Designing a nanobody against a Bacillota NUDIX hydrolase

The most distinctive residue of this site is an arginine set among glutamates on one helix, a positive charge in largely acidic surroundings. The target is a NUDIX family hydrolase from Bacillota, possibly one domain of it, and the binder is a nanobody. No binding was measured: every structure and effect here is a computed prediction.

Target sequence: MEEMDSKNFEEKTMKRNELFHGNIIDFVVDDVSLPNGKMATRELVFHHGAVAIMAVDDQERMVFVWQFRKPLEKMTLEIPAGKIDPGEEQTPERTAKRELEEETDFQADHWEEVVGMYSTPGFSNEFLTIYWAEQLHKAKHPLAADDDEFLSVVALTLAEAKNEIAKGTICDAKTIYAVTYWELRMLKGR

Starting nanobody: QVQLQESGGGLVQAGGSLRLSCAASERIGRRYKMGWFRQAPGREREFLAQIYWSTGDTYYAESVKDRTTISRDNAKNTVYLEMNNLNADDTGIYFCAAKRRGRGGDYSTIEYWGQGTQVTVSS

The predicted pose of the binder on its target:
């Protein structure tokens, strides 16, 4: 069996035009040479990665959060998620545990990595790691509280979550994946 | 608007220890991480340590992790830096910083810096 030589498909960066260097993303336009020698441009977003959490309580409900998504100009219902800070790329589970507590005031005693995925590899290297978390409990010493974050948290059954997908309230890829994975897990008895 | 006030700097003998405090003018919320940086003259600001206010998770720069501790006191809205076995390379201005992270992984951040406190290590 012939082994595919990736050199036949590689695009060589001839010039990188750095258009924006932000706190979270870098945005560039690369001038590339294609394998046939012709030139092209690529609009690229570089990212440190993200985590998301499927947190399920002892009543078989998953925890979701309401949030406003500026690029969509609307409210969405999503599983808890957070960006990985620079320098934390090798410890995504630590980030996931922190984000669950910060977003929902929950901690969990059992954690599993479900999947890692590139969210939009056509233009970004954002890598998302999704965890399953169960045996939920409230943090013993939550920070005093008090801000409206807690008003945004809901727990839904699988049937309710599927209805929110049908209504378009759940509309992002990671959350649609999470509900689908959850249904599959329940059908398999785990 | 959060204002940060460092204290505890000054002259320290080589081999000694420093203990810095940074008090915030407002209650530190769960979405903050607090950190310490330092800057020697003519050099760039260097990360030392950070602590997530929500969980108390800490991270340290590799170069100082074996002799450095960051901690917090929620009731006093204060973060602390303790560093042992000082040497001349530890001389510089030490800055406290606070970064409020966006909810739900939003691409928004707010950053505050203290004025800095001088630490000078003598031999």
């Amino acid at each position: 069996m012939e082994e595919m030589d990736s050199k036949n498909f590689e695009e060589k960066t001839m010039k990188r035009n750095e258009l924006f260097h932000g706190n979270i993303i870098d945005f560039v336009v690369d001038d590339v040479s294609l394998p046939n020698g012709k030139m092209a441009t690529r609009e690229l977003v570089f990212h440190h990665g993200a985590v998301a959490i499927m947190a399920v309580d002892d009543q078989e409900r998953m925890v979701f959060v309401w949030q406003f998504r500026k690029p969509l100009e609307k409210m969405t219902l999503e599983i808890p998620a957070g960006k990985i800070d620079p320098g934390e790329e090798q410890t995504p589970e630590r980030t996931a545990k922190r984000e669950l507590e910060e977003e929902t005031d929950f901690q969990a005693d059992h954690w599993e990595e479900v999947v890692g995925m590139y969210s939009t590899p056509g233009f970004s290297n954002e890598f998302l790691t999704i965890y399953w978390a169960e045996q939920l409990h409230k943090a013993k010493h939550p920070l005093a509280a008090d801000d409206d974050e807690f008003l945004s948290v809901v727990a839904l059954t699988l049937a309710e979550a599927k209805n929110e997908i049908a209504k378009g309230t759940i509309c992002d890829a990671k959350t649609i994946y999470a509900v689908t994975y959850w249904e599959l897990r329940m059908l398999k008895g785990r | 608007q959060v204002q940060l006030q460092e204290s505890g700097g000054g002259l320290v003998q080589a081999g000694g220890s420093l203990r810095l405090s940074c008090a915030a003018s407002e209650r530190i919320g769960r979405r903050y991480k607090m950190g310490w940086f330092r800057q020697a003259p003519g050099r760039e600001r260097e990360f030392l340590a950070q602590i997530y206010w929500s969980t108390g998770d800490t991270y340290y720069a590799e170069s100082v992790k074996d002799r450095t501790t960051i901690s917090r006191d929620n009731a006093k809205n204060t973060v602390y830096l303790e560093m042992n076995n000082l040497n001349a390379d530890d001389t510089g201005i030490y800055f406290c910083a606070a970064k409020r992270r966006g909810r739900g992984g939003d691409y928004s951040t707010i950053e505050y810096w203290g004025q800095g406190t001088q630490v000078t290590v003598s031999s």

Numbering is sequential along each chain, with no antibody scheme. That arginine is the target's R98. Each variant is built on, and compared with, the best design so far, called the incumbent.

1. Given R to L at position 103 in CDR3, predicted binding drops. The arginine hydrogen-bonds to the target's S152 and the backbone of W66, whereas leucine only rests against E149. Losing those bonds is a plausible cost in this version of the loop, and the starting design stays.

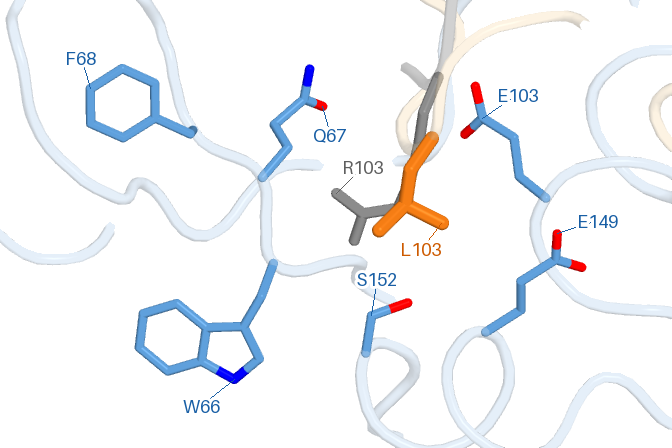
R to L at binder position 103 near target W66, E149 and S152, with the old side chain gray, the new one orange and target residues blue. Only one of the repeated predictions is pictured each time, with dashes for its possible hydrogen bonds; the text counts only contacts that most of the models share.

2. What happens to predicted binding with Q to R at position 50 in CDR2 is that it goes up. The glutamine hardly reaches the target's E88, while the longer arginine hydrogen-bonds to the backbone of P86. A positive donor probably suits this acidic loop, even though binder Y59 loses its bond to E88. This variant becomes the incumbent.

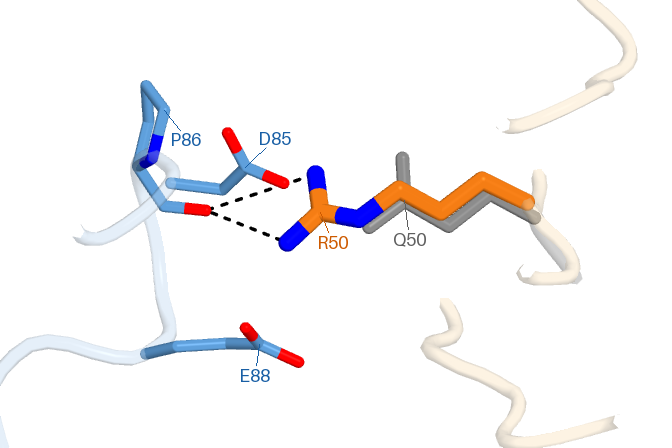
Q to R at position 50, with target D85, P86 and E88.

3. Where W to L at position 53 (CDR2) and T to H at 109 (CDR3) are made together, modelled affinity is roughly preserved. Both residues at 53 only graze the target's L143, and both at 109 lie against N23. With so little changed at either spot, the incumbent stays.

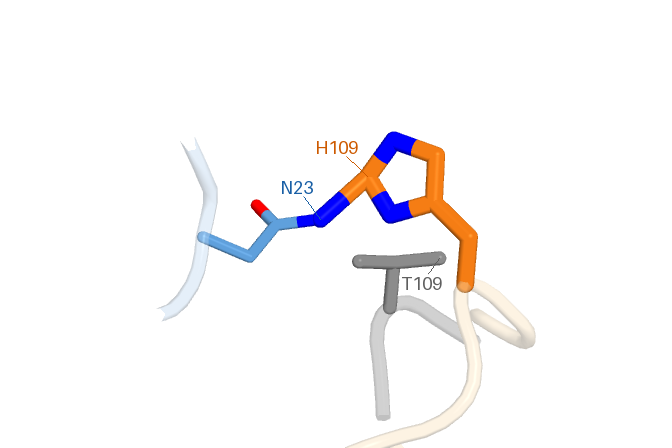
T to H at position 109, with target N23.

4. Next come Y to R at position 52 and W to Y at 53, both in CDR2: predicted binding worsens sharply. Binder Y52 hydrogen-bonds to the target's D85 and E88 and lies against R98, but the variant has no reliable docked structure. An arginine at 52 might repel R98, though the two swaps cannot be separated. Neither is kept.

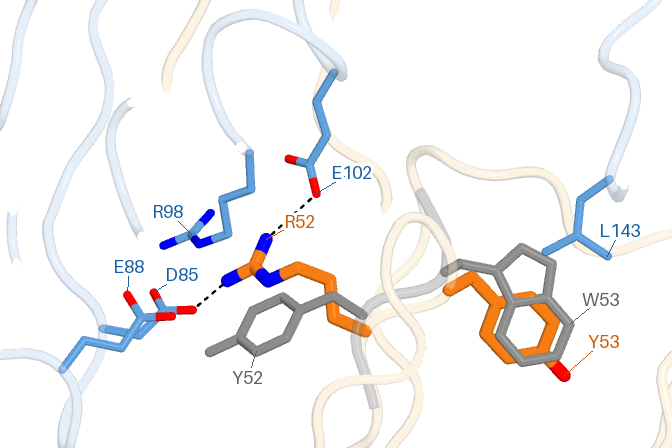
Y to R at position 52 and W to Y at 53, with target D85, E88, R98, E102 and L143.

5. The variant with R to L at position 30 in CDR1 shows poorer predicted binding. The arginine forms a salt bridge with the target's D105 and a hydrogen bond to the backbone of E102. Leucine can make neither and settles against H141 and F150, which apparently does not compensate. R30 stays.

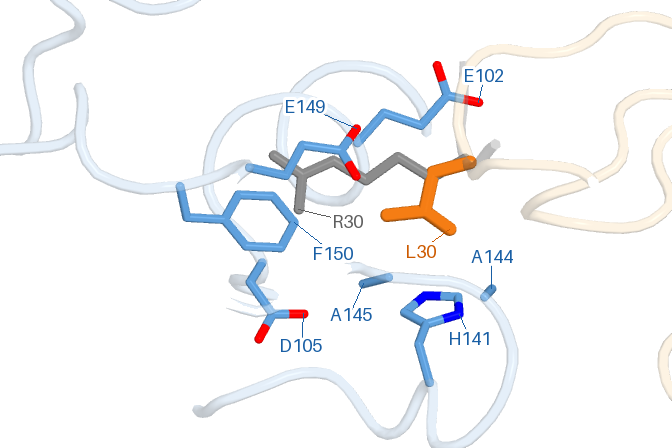
R to L at position 30, with target E102, D105, H141 and F150.

6. Given Y to H at position 52, computed binding falls. Tyrosine touches the target's D85, E88 and R98, while the smaller histidine bonds to D85 and R98 but packs only against R98. Binder D57 and T58 also lose contacts with target R94. The larger ring probably fills this space better, and it is retained.

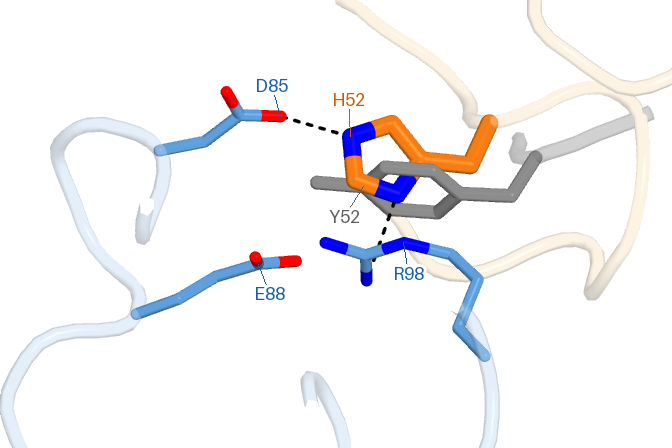
Y to H at position 52, with target D85, E88 and R98.

7. With D to G at position 57 in CDR2, expected binding goes down. The aspartate forms salt bridges with the target's R94 and R98, and glycine makes no lasting contact. This positive patch appears to need an acidic partner, so D57 stays.

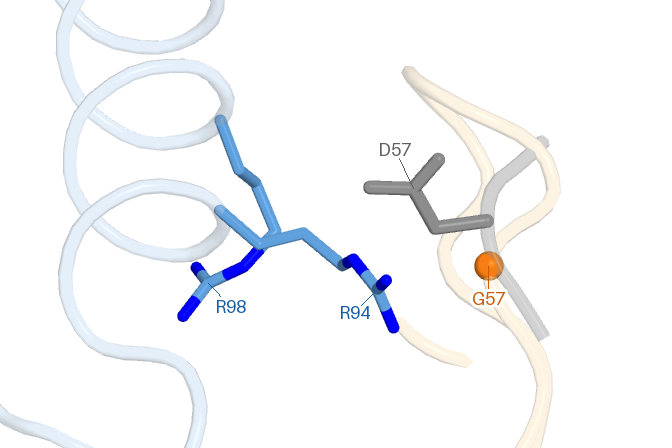
D to G at position 57, with target R94 and R98.

8. Where R to L at position 30 is combined with G to I at 104 in CDR3, modelled affinity slips a long way. No dependable pose emerges. In the incumbent, the backbone of G104 hydrogen-bonds to the target's R69 and E103, an approach that a branched side chain could obstruct. The swap at 30 costs less alone, suggesting that isoleucine adds damage. Both are dropped.

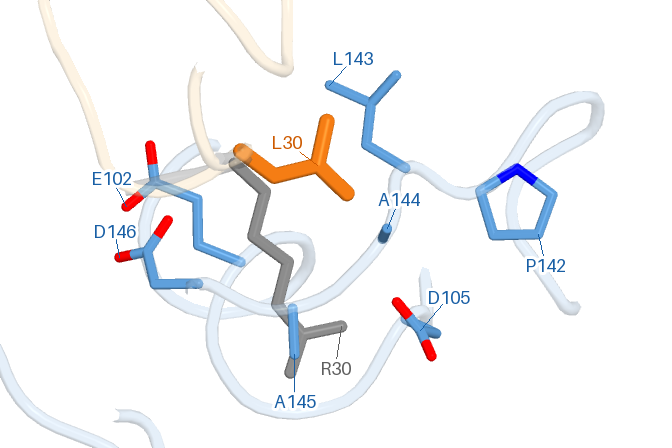
R to L at position 30, with the variant laid onto the earlier design's pose beside target E102, D105 and L143.

9. Now for S to F at position 54 in CDR2 with T to L at 109: predicted binding improves. Serine contacts only the target's E102, whereas phenylalanine spreads across E101, E102, L143 and A144, and its backbone bonds to H141. Leucine at 109 adds I24 to the existing N23 contact, and binder R30 gains a salt bridge with D147. Extra buried nonpolar surface is a likely reason, but the credit belongs to the pair. Both carry forward.

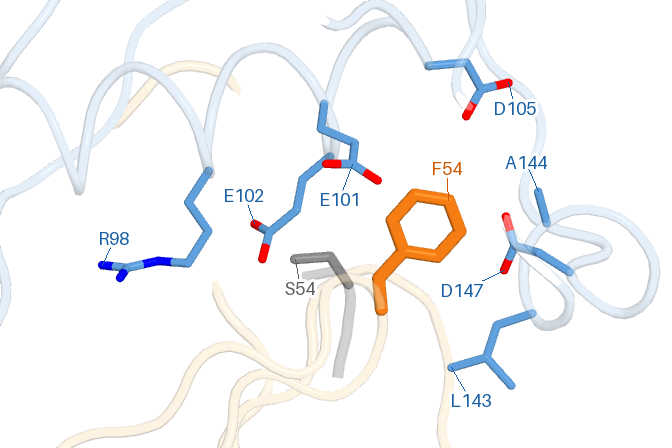
S to F at position 54, with target E101, E102, L143 and A144.

10. The variant with R to L at position 103, now on this incumbent, shows much poorer predicted binding. Here the arginine pairs with the target's E149 and bonds to the backbone of F150. Leucine instead lies against Q67 and E103, with a backbone bond to Q67, and binder R50 loses its bond to target P86. The lost polar contacts may matter in this setting, and the swap is discarded.

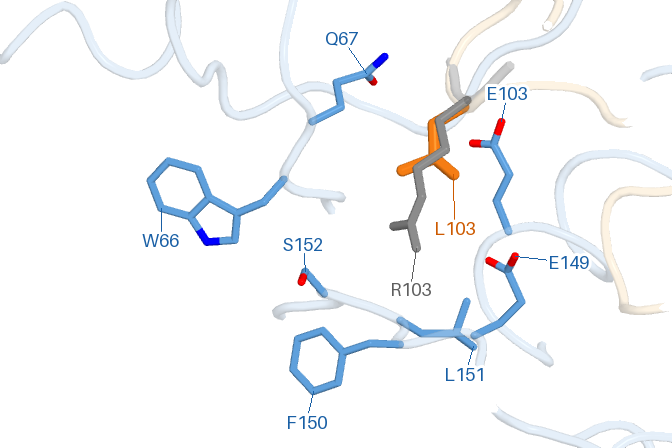
R to L at position 103, with target Q67, E103, E149 and F150.

11. Given F to G at position 54, R to T at 103, G to R at 105 and L to Q at 109, computed binding drops. The new residues at 54, 103 and 109 merely brush the target. Arginine at 105 rests on target F150, replacing the glycine's backbone bond to A81. So much contact goes at once that no single swap can be blamed, and none is kept.

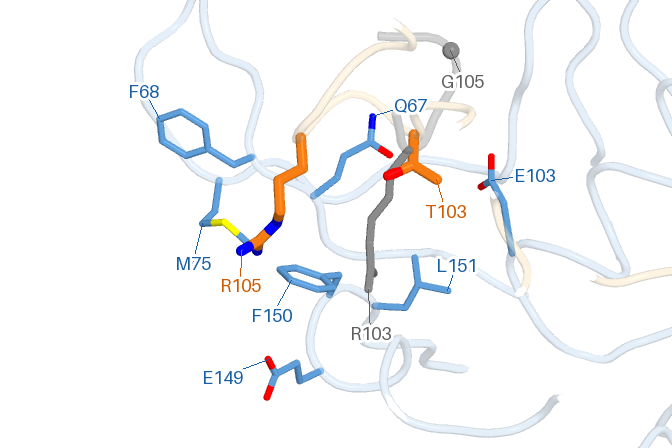
R to T at position 103 and G to R at 105, with target Q67, E103, E149 and F150.

12. With R to K at position 101 in CDR3, predicted binding more or less stays put. Lysine keeps both salt bridges, to the target's E99 and E102, and sits similarly close to the like charge of R98. The charge seems to count more than the shape. The incumbent keeps R101.

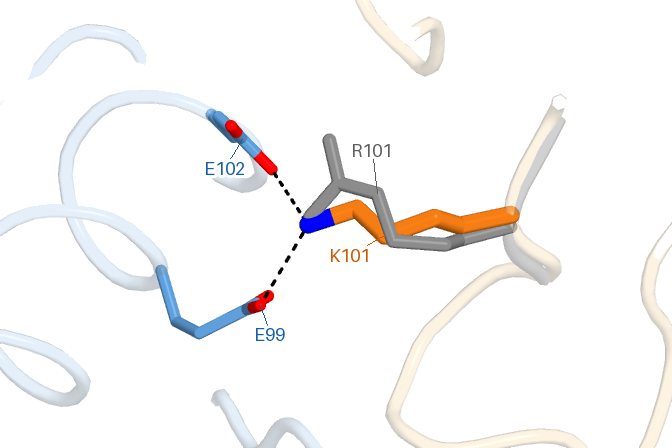
R to K at position 101, with target E99 and E102.

13. Where Y to W at position 32 (CDR1) joins R to L at 103, Y to A at 107 and I to Q at 110 (all CDR3), modelled affinity climbs. Positions 32 and 110 make no stable target contact before or after. Alanine at 107 keeps the target's I24 but gives up I25, H47 and K83. Leucine at 103 meets Q67 and E103, and binder R100 pairs with target E149, just as in variant 10, so the contacts do not explain the gain. The other swaps may alter how the loop sits. All four carry forward.

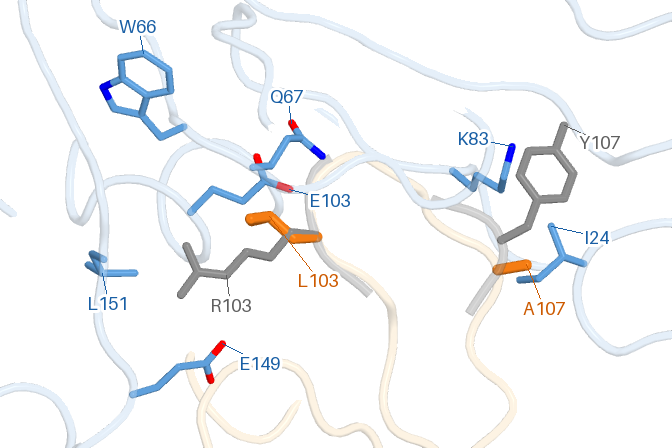
R to L at position 103 and Y to A at 107, with target I24, Q67, K83, E103 and E149.

14. Consider K to Y at position 33 in CDR1, with G to N at 105, A to L at 107 and E to F at 111 in CDR3: predicted binding worsens greatly. The variant cannot be placed on the target with confidence. The swaps remove the side chains that pair 33 with target D85 and 111 with N23, and add bulk at 105 and 107. Any of these could be responsible, and the incumbent stands.

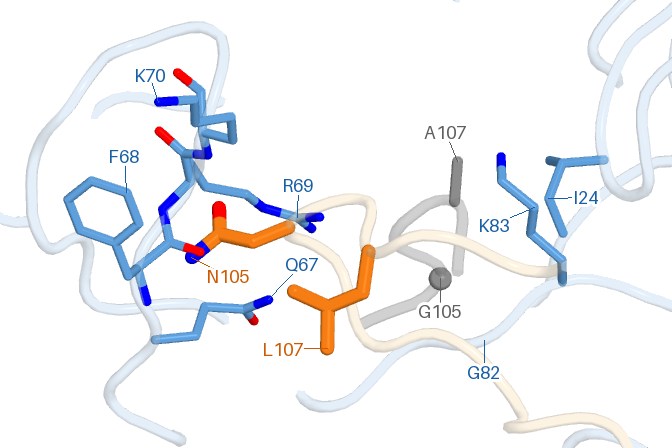
G to N at position 105 and A to L at 107, with the variant laid onto the earlier design's pose beside target I24, R69, G82 and K83.

15. The variant with R to Q at position 50, F to S at 54, L to R at 103 and D to S at 106 shows poorer predicted binding. Glutamine keeps only a hydrogen bond to the target's E88, and serine at 54 retreats to E102 alone. Serine at 106 loses the salt bridge with target R69, while arginine at 103 gains one with E103. The losses presumably outweigh that gain, and none of the swaps is kept.

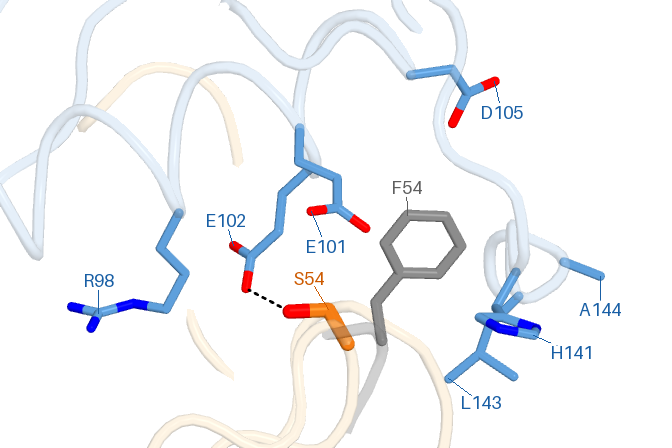
F to S at position 54, with target E101, E102, H141, L143 and A144.

The best design overall is variant 13, which also inherits the swaps of variants 2 and 9. It is predicted to bind far better than the start, with a confidently modelled interface.

Final nanobody: QVQLQESGGGLVQAGGSLRLSCAASERIGRRWKMGWFRQAPGREREFLARIYWFTGDTYYAESVKDRTTISRDNAKNTVYLEMNNLNADDTGIYFCAAKRRGLGGDASLQEYWGQGTQVTVSS

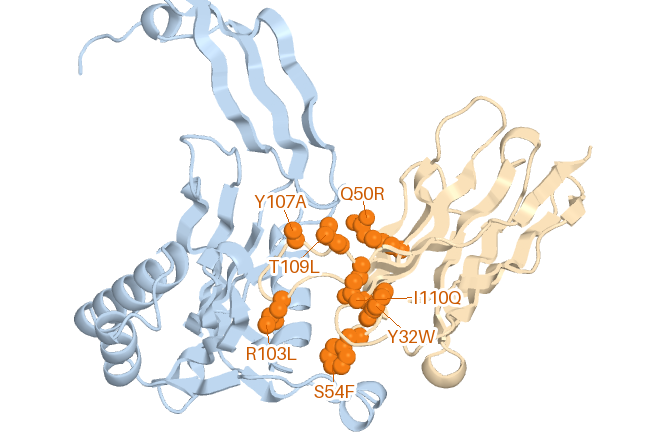
The whole final complex, target pale blue and binder pale orange, with side chains that differ from the start as orange spheres.

So what does this target want? The predictions favor positive side chains facing its acidic patches: binder R30 against D105 and D147, R50 against the P86 backbone and E88, and arginine or lysine at 101 against E99 and E102. Its arginines call for acids, above all binder D57 against R94 and R98. Tyrosine is favored at 52, between target D85 and R98.

With support only from combined swaps, the predictions also favor phenylalanine at 54 over target L143 and A144, leucine at 109, glycine at 104 and 105, and keeping binder K33 and D106 paired with target D85 and R69. They argue against stripping the charge from 30 or 57, shrinking the ring at 52 and, less certainly, adding bulk at 104 or 105. Leucine at 103 is disfavored alone and comes out ahead only alongside the swaps at 32, 107 and 110.